# Designing a minibinder for a GNAT acetyltransferase domain

The target is an acetyltransferase (GNAT) domain protein from Bacteriovorax sp. DB6_IX.

Target sequence: MLLRRFLESDLEDICEMESDFEVMKSTGPAKTFTYEESQKRLDKIIRYKSSNDIYGYWALVDSELDKVVAWFMLIPIEEEYPEIGFMVNRKFWKKGLAFKGIEKILEKAKEEKVSRIVARVNRENLASIKTLEKAEFKIQKENEKIFFFVIETLIA

Starting binder: SEEEEEIEELAEELAELMMEAYEEGVEDEELLEELYEYAEELSDTVSDDVLDRIFRKAREAVEEVGDEELYVIYLSVFQYVYGSQ

The predicted pose of the binder on its target:
Amino acid sequence: MLLRRFLESDLEDICEMESDFEVMKSTGPAKTFTYEESQKRLDKIIRYKSSNDIYGYWALVDSELDKVVAWFMLIPIEEEYPEIGFMVNRKFWKKGLAFKGIEKILEKAKEEKVSRIVARVNRENLASIKTLEKAEFKIQKENEKIFFFVIETLIA
Amino acid sequence: SEEEEEIEELAEELAELMMEAYEEGVEDEELLEELYEYAEELSDTVSDDVLDRIFRKAREAVEEVGDEELYVIYLSVFQYVYGSQ
């Protein structure tokens, strides 16, 4: 598995994920996207720029299939700490790919001296909660609807 | 600056739409769709750095209200625009 930036040629793989309601129902809007909407979203993903090169969007690619199997986001919510988000192509579920992608992002975060990463997860999204716990994220706070997870990446 | 005033205005407008959706209830699908369409239009119109600042200021406004359901509306709009879970 390789973690890289998105390319225009990834469109079909993005469409496959974003048109699948089982993948998309756990997102905040809980809706699928059309081909045209996915094209627009991919263009924005590719062109995303921030002051920190690690921020933005990452594709997890199966090198043997030359296929994007998972989508990752690392976007600053507050100036100090970025938020991680992810989704995995349903055909590749139950293979630990979300965890593998998170591990690769944590390695990059250590290299770039990003000290903390956060995640906001709906309490009903059990799969994401289990993945974050496996990656050693800890619940920092919670309310009736949301868990706020954090991981310290530079623990001495 | 003129840019910072514009960012403040856009962030305030976005937060006001979120509060309106909250007050009318999440069951008003037309109002929620309007909110998502407005947020998408922002993402098409401004640079990524400006968009990040708009969302940060809108989040601050929403957090000042302190209502958990309003925060969920903010998070749904954020996830719609940025594509996160």
């Amino acid at each position: 598995m390789l973690l890289r930036r998105f390319l225009e040629s990834d469109l079909e793989d993005i469409c496959e994920m974003e048109s699948d309601f089982e993948v998309m129902k756990s997102t905040g809007p809980a809706k699928t996207f059309t081909y045209e909407e996915s094209q627009k979203r991919l263009d924005k993903i590719i062109r995303y720029k921030s002051s920190n090169d690690i921020y933005g969007y990452w594709a997890l690619v199966d090198s043997e299939l030359d296929k994007v199997v998972a989508w990752f986001m690392l976007i600053p919510i507050e100036e100090e700490y970025p938020e991680i988000g992810f989704m995995v192509n349903r055909k590749f579920w139950k293979k630990g790919l979300a965890f593998k992608g998170i591990e690769k992002i944590l390695e990059k975060a250590k290299e770039e001296k990003v000290s903390r990463i956060v995640a906001r997860v709906n309490r009903e999204n059990l799969a994401s909660i289990k993945t974050l716990e496996k990656a050693e994220f800890k619940i920092q706070k919670e309310n009736e609807k949301i868990f706020f997870f954090v991981i310290e990446t530079l623990i001495a | 600056s003129e840019e910072e005033e514009e960012i403040e205005e856009l962030a305030e407008e976005l937060a006001e739409l979120m509060m309106e959706a909250y007050e009318e209830g999440v069951e008003d699908e037309e109002l929620l769709e309007e909110l998502y369409e407005y947020a998408e239009e922002l993402s098409d119109t401004v640079s990524d750095d400006v968009l990040d600042r708009i969302f940060r200021k809108a989040r601050e406004a929403v957090e000042e209200v302190g209502d958990e359901e309003l925060y969920v509306i903010y998070l749904s709009v954020f996830q719609y625009v940025y594509g996160s879970q």

Every structure and binding effect described here is predicted, and none has been measured.

## The target's loops around Y48, G28 and E144

What happens when the starting binder, our first reference, takes D to Q at position 48, E to L at position 68 and Y to F at position 80?

The design comes out behind in the prediction. In the reference, binder D48 rests on target Y48 and hydrogen-bonds to the K49 backbone, binder E68 hydrogen-bonds to the target's E144 backbone, and binder Y80 lies against target P29 and K31. The model cannot place the mutant reliably, so the fate of these contacts is unknown.

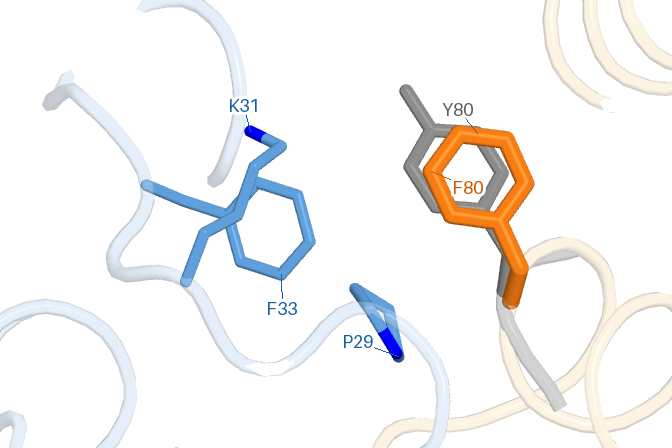
Y to F at position 80 near target P29, K31 and F33, with the old side chain gray, the new one orange and target residues blue. Dashes in these pictures mark polar contacts in a single prediction; the discussion ignores those that don't recur across predictions.

How do E to Y at position 68 and F to Y at position 78 fare?

By the model, this design is less likely to bind, and its placement is uncertain. Binder F78 ordinarily sits against target M73, a nonpolar partner that may not suit an added hydroxyl. The bulky ring at 68 could equally be responsible.

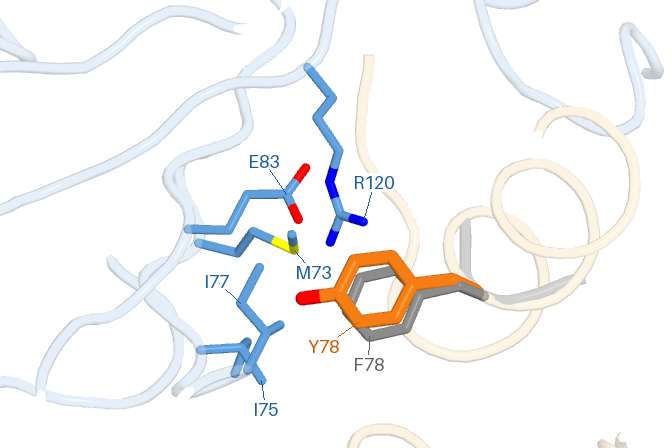
F to Y at position 78, beside target M73, I75 and I77.

What about Q to Y at position 79 with G to V at position 83?

The pair falls behind in the prediction, with no dependable bound structure. In the reference, binder Q79 hydrogen-bonds to the backbone of target G28, while binder G83 only grazes target R41 and W71. Tyrosine may be unable to reproduce that bond, and valine would restrict the flexible tail.

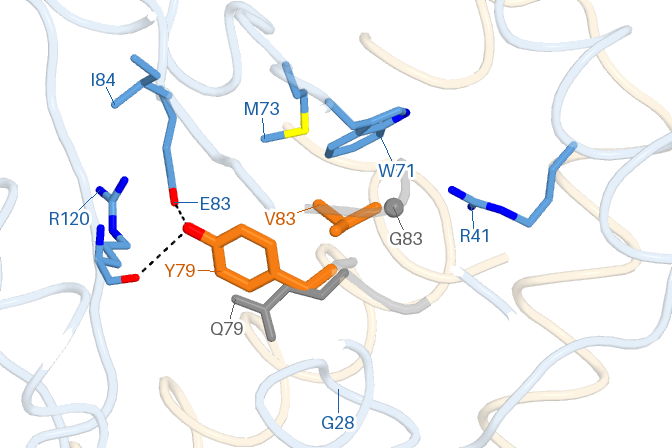
Q to Y at position 79 and G to V at position 83, with target G28, R41 and W71.

How does the binder respond to R to K at position 56 and E to R at position 68?

It becomes less likely to bind, by the model. Binder R56 only brushes target I77 and E79. Binder E68 sits near the similarly charged target E144, so reversing its charge looks sensible, but no trustworthy complex emerges to show an attraction.

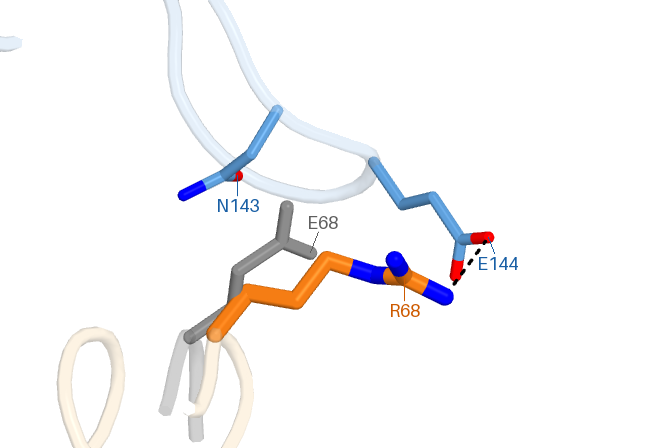
E to R at position 68, next to target N143 and E144.

Where do D to L at position 48 and E to N at position 69 leave the design?

They leave it behind the reference in the prediction, without a settled position on the target. Binder E69 has no stable partner to lose. Leucine at 48, however, cannot make aspartate's side-chain hydrogen bond to the target's K49 backbone, a possible reason for the drop.

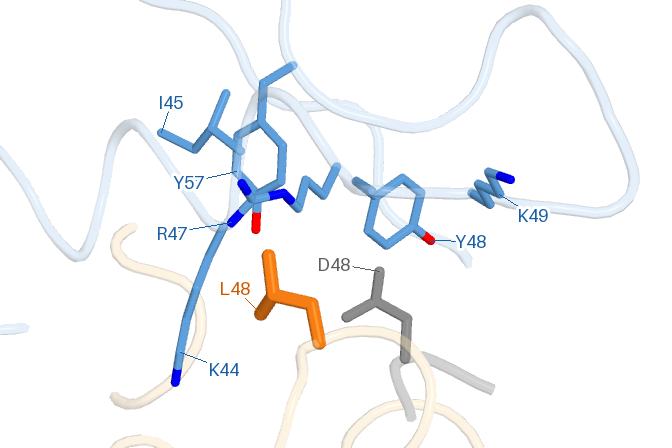
D to L at position 48, near target R47, Y48 and K49.

What follows from E to L at position 33, E to K at position 68 and Q to L at position 79?

The model finds binding less likely and cannot say how the proteins meet. Binder E33 has no lasting contact in the reference. Leucine at 79 removes the amide that bonds to target G28, and lysine keeps position 68 long and charged, so either could matter.

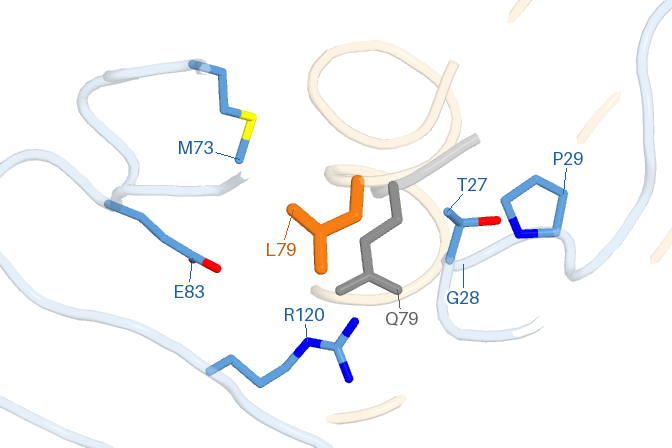
Q to L at position 79, alongside target T27, G28 and P29.

## The target's K44 helix and the surface around R120

What is the effect of D to K at position 44 and L to N at position 75?

This design trails in the prediction, and its bound arrangement is unclear. Binder D44 forms salt bridges with target K40 and K44, which a lysine would be expected to repel. Binder L75 lies on target R120 and I146, a nonpolar contact that asparagine is poorly suited to keep.

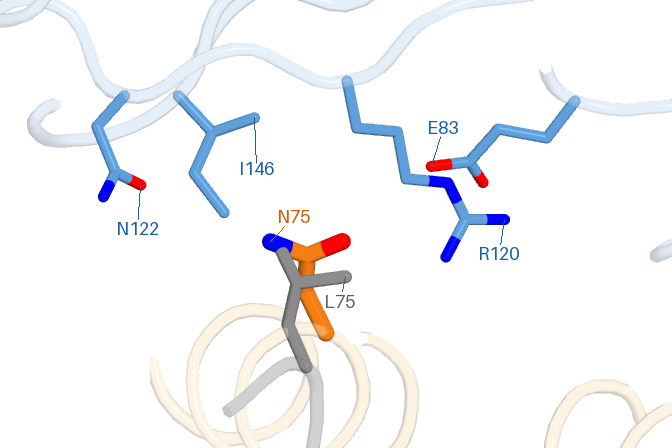
L to N at position 75, near target R120 and I146.

And D to Y at position 44 together with E to A at position 68?

The design comes out far ahead in the prediction and becomes the reference. Binder Y44 gives up the salt bridges and leans on target K44. Binder A68 loses the backbone hydrogen bond but nestles against target N143 and K145, with no negative charge beside E144. Relieving that repulsion with a small side chain may explain the gain, although neither mutation is tested alone.

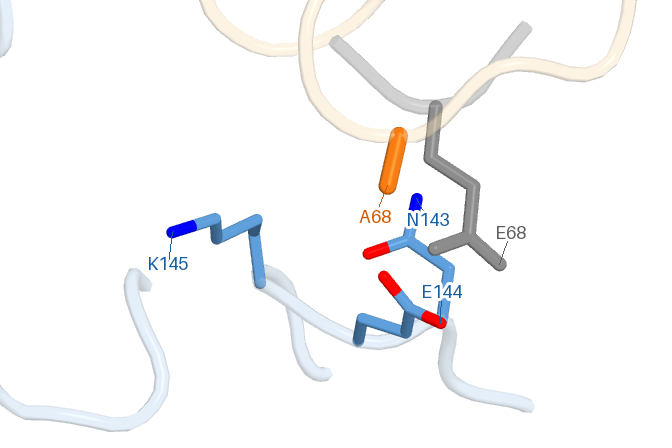
E to A at position 68, with target N143, E144 and K145.

How does this reference take R to H at position 59, A to V at position 68 and S to V at position 76?

The result is less likely to bind, by the model. Binder V68 keeps alanine's partners. H59 still touches target I77 but loses arginine's bond to its backbone and the salt bridge with E78. V76 cannot hydrogen-bond to target G28 as serine does. These polar losses plausibly contribute.

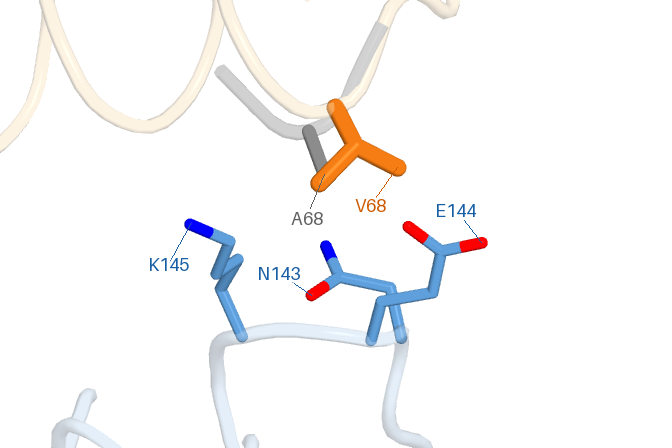
A to V at position 68, against target N143, E144 and K145.

What does Y to F at both positions 71 and 74 do?

It puts the design behind in the prediction. Both binder tyrosines hydrogen-bond to target R120, and both bonds vanish with the hydroxyls. F71 stays against R120 while F74 shifts to target I77. Binder E63 gains a salt bridge to R120, apparently too little to compensate.

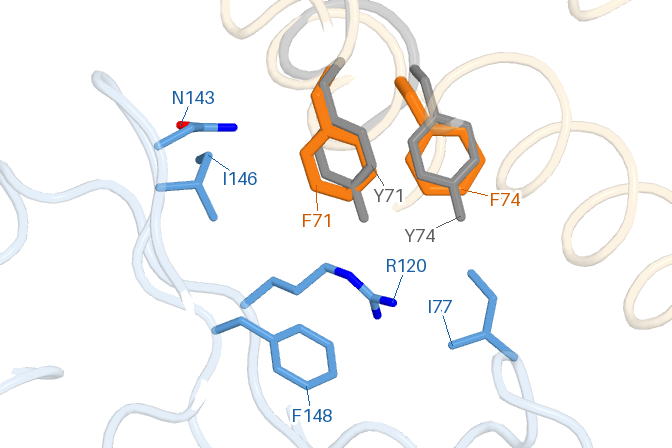
Y to F at positions 71 and 74, around target I77, R120, I146 and F148.

How do L to F at position 75 and S to G at position 84 compare?

They come out about level in the prediction, so the reference stays. Binder F75 covers target R120 and I146 as leucine does, suggesting room for either hydrophobic shape. G84 gives up serine's close fit with target W71 and M73, with no evident net cost.

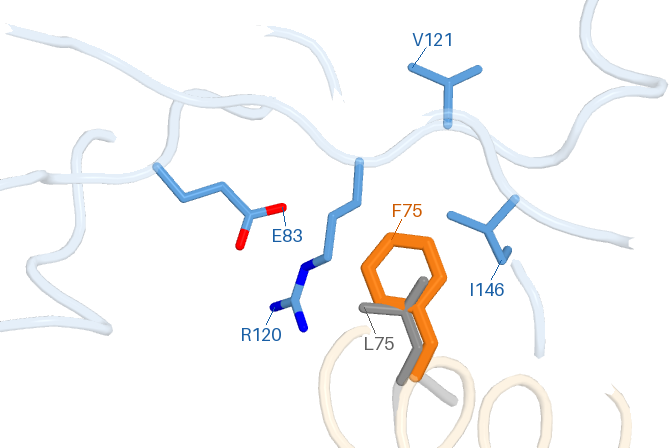
L to F at position 75, beside target R120 and I146.

## The binder's central helices and target I77

What comes of D to L at position 48 with R to Y at position 59?

The model makes this design far less likely to bind. Binder L48 still meets target Y48 but loses the bond to the K49 backbone. Y59 hardly reaches target E78, forfeiting the salt bridge and the bond to the I77 backbone. Binder Y74 also leaves target R120. Nonpolar bulk appears a poor substitute for these polar links.

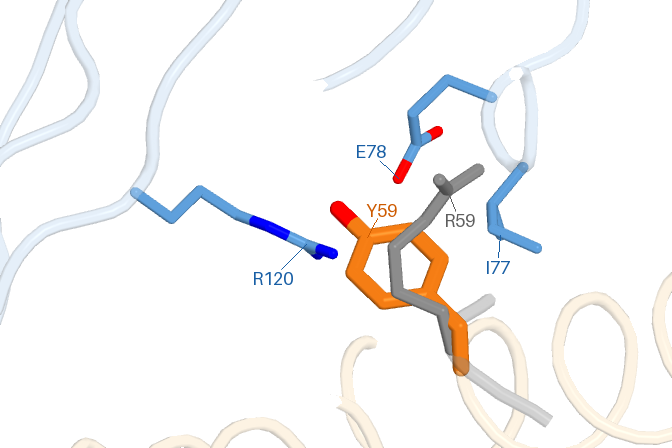
R to Y at position 59, near target I77, E78 and R120.

What if the mutations are D to Q at position 49, V to I at position 72 and F to E at position 78?

The design lands far behind in the prediction. Binder position 49 remains without a regular partner, and I72 keeps valine's contacts with target K145 and I146. Binder E78 gains a salt bridge to target R120 but loses M73 and approaches the negative E83. Charge in this largely hydrophobic spot is the likeliest cause.

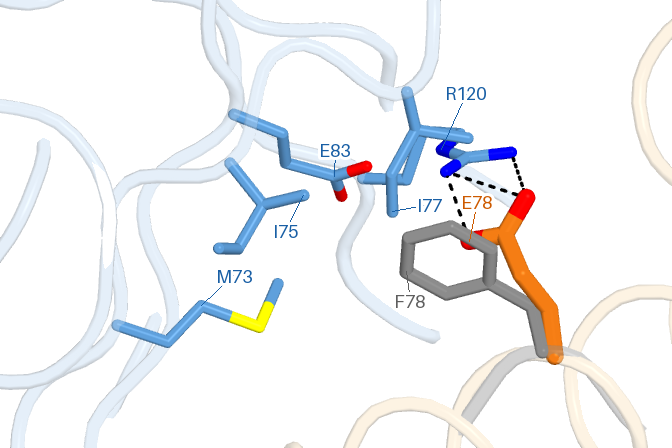
F to E at position 78, among target M73, I77, E83 and R120.

How much do S to G at position 43 and S to A at position 76 matter?

Together they make binding far less likely, by the model, which finds no convincing complex. In the reference, binder S43 hydrogen-bonds to target K44, and binder S76 to the target's G28 backbone. Both hydroxyls are removed, and glycine may also loosen its helix.

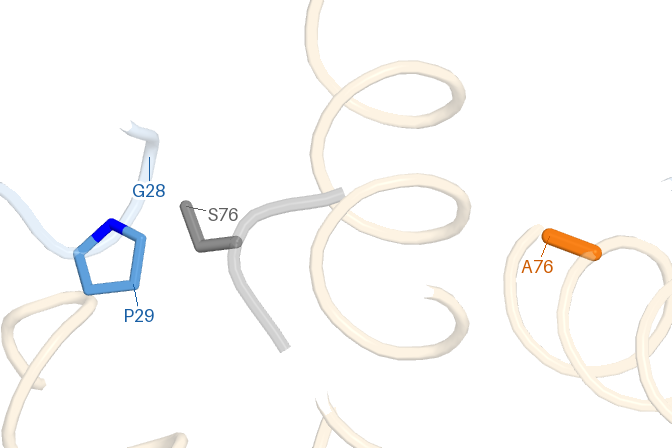
S to A at position 76 near target G28 and P29, with the variant overlaid on the reference's pose.

Where does a design with D to M at position 52, F to K at position 78 and S to F at position 84 stand?

It stands far behind in the prediction, with its placement unresolved. The mutations remove binder D52's hydrogen-bonding group for target Y48, replace a ring resting on target M73 and I77 with a charge, and add bulk near target W71. Their shares cannot be separated.

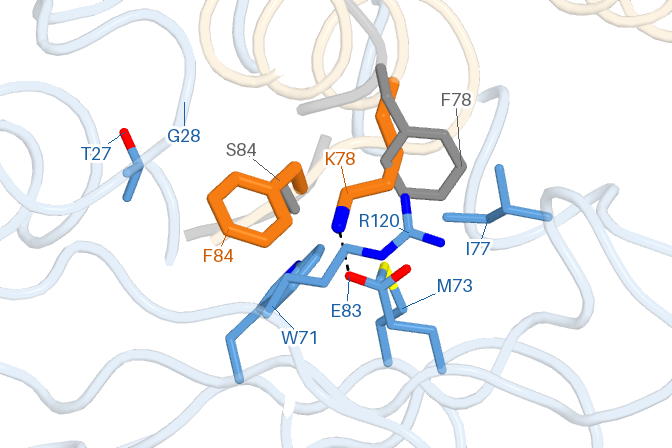
S to F at position 84 and F to K at position 78, with target W71, M73 and I77.

## The binder's tail and helical contacts

What results from G to P at position 83 and S to T at position 84?

Binding is less likely, by the model. Binder P83 gains contact with target F33, R41 and W71, and T84 sits on target M73 and G85. Elsewhere, binder S43 and Y74 lose their hydrogen bonds to target K44 and R120. A stiffer tail may shift the whole binder.

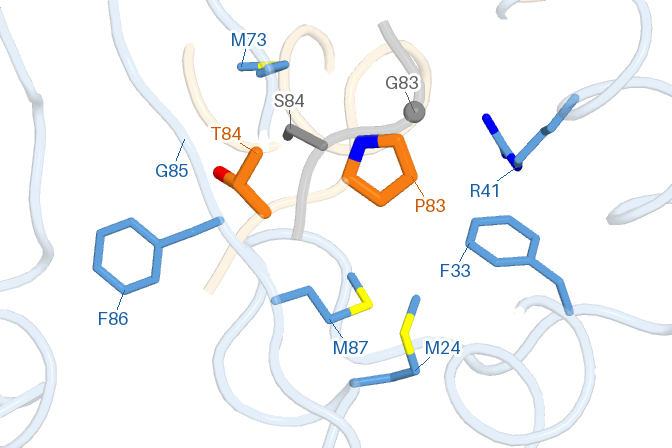
S to T at position 84 and G to P at position 83, near target F33, R41, M73 and G85.

How does S to G at position 84 perform alongside Q to N at position 85?

This design pulls ahead in the prediction and becomes the reference. Binder G84 touches the target only lightly. N85 leaves glutamine's partners, target T27 and F86, to hydrogen-bond with the backbones of target I84 and R120, rest on V121 and bond through its own backbone to N125. Glycine's flexibility may let the shorter amide settle there.

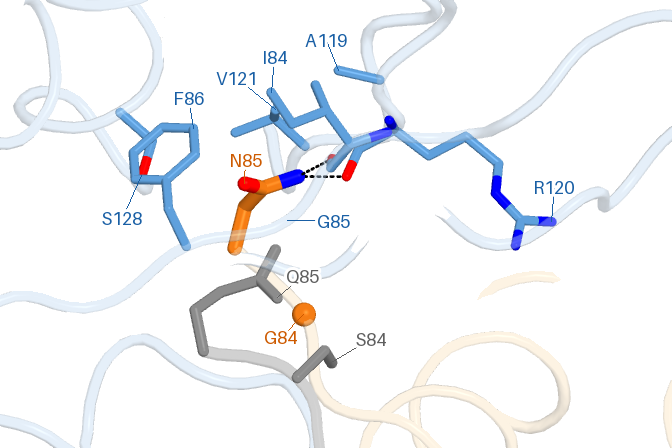
Q to N at position 85 and S to G at position 84 near target I84, R120 and V121, with the old binder overlaid on the new pose.

What happens with Y to D at position 44, D to V at position 52 and R to K at position 59?

The design is more likely to bind, by the model, and all three mutations are kept. Binder D44 restores the salt bridges to target K40 and K44. V52 trades a hydrogen bond to target Y48 for nonpolar contact with I77, while still touching P76. K59 keeps the salt bridge to target E78 without arginine's unfavorable closeness to R120, and binder R56 takes over the bond to the I77 backbone. Any of these could help, even though binder Y74 lets go of R120.

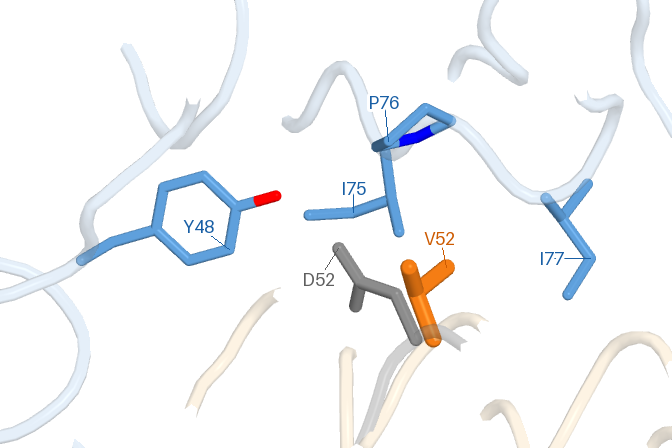
D to V at position 52, beside target Y48, P76 and I77.

## What the target wants from a binder

That last design is the best overall, far ahead of the start in the prediction and with a confidently modelled interface. It retains V52, K59, A68, G84 and N85 as its differences from the starting binder.

Final binder: SEEEEEIEELAEELAELMMEAYEEGVEDEELLEELYEYAEELSDTVSDDVLVRIFRKAKEAVEEVGDAELYVIYLSVFQYVYGGN

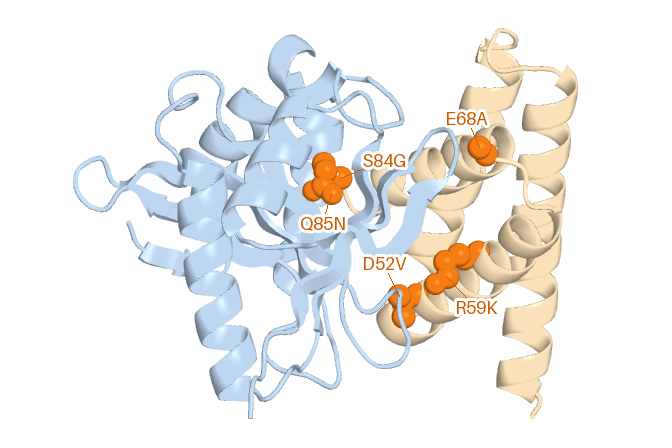
The final complex, with the target pale blue, the binder pale orange and side chains that differ from the start as orange spheres.

The predictions favor a hydrophobic binder face, with V52 on target P76 and I77, V72 on I146, L75 on R120, F78 on M73, I75 and I77, and Y80 on P29 and F33. Position 68 seems best kept small and uncharged beside target E144.

Around that face, they favor acidic binder residues at 40 and 44 opposite the target's lysines, and a positive one at 59 opposite target E78. Polar side chains supply the hydrogen bonds: binder S43 to target K44, D48 to the K49 backbone, Y71 to R120, and S76 and Q79 to the G28 backbone. The tail does best with glycines and a terminal asparagine, which bonds to the target's F86 backbone in the final model.

The predictions argue against charge at 78, large side chains at 68, a stiff or bulky tail, and removing the hydrogen-bonding groups at 43, 48, 71, 76 and 79. Because every design combines mutations, these preferences remain inferences.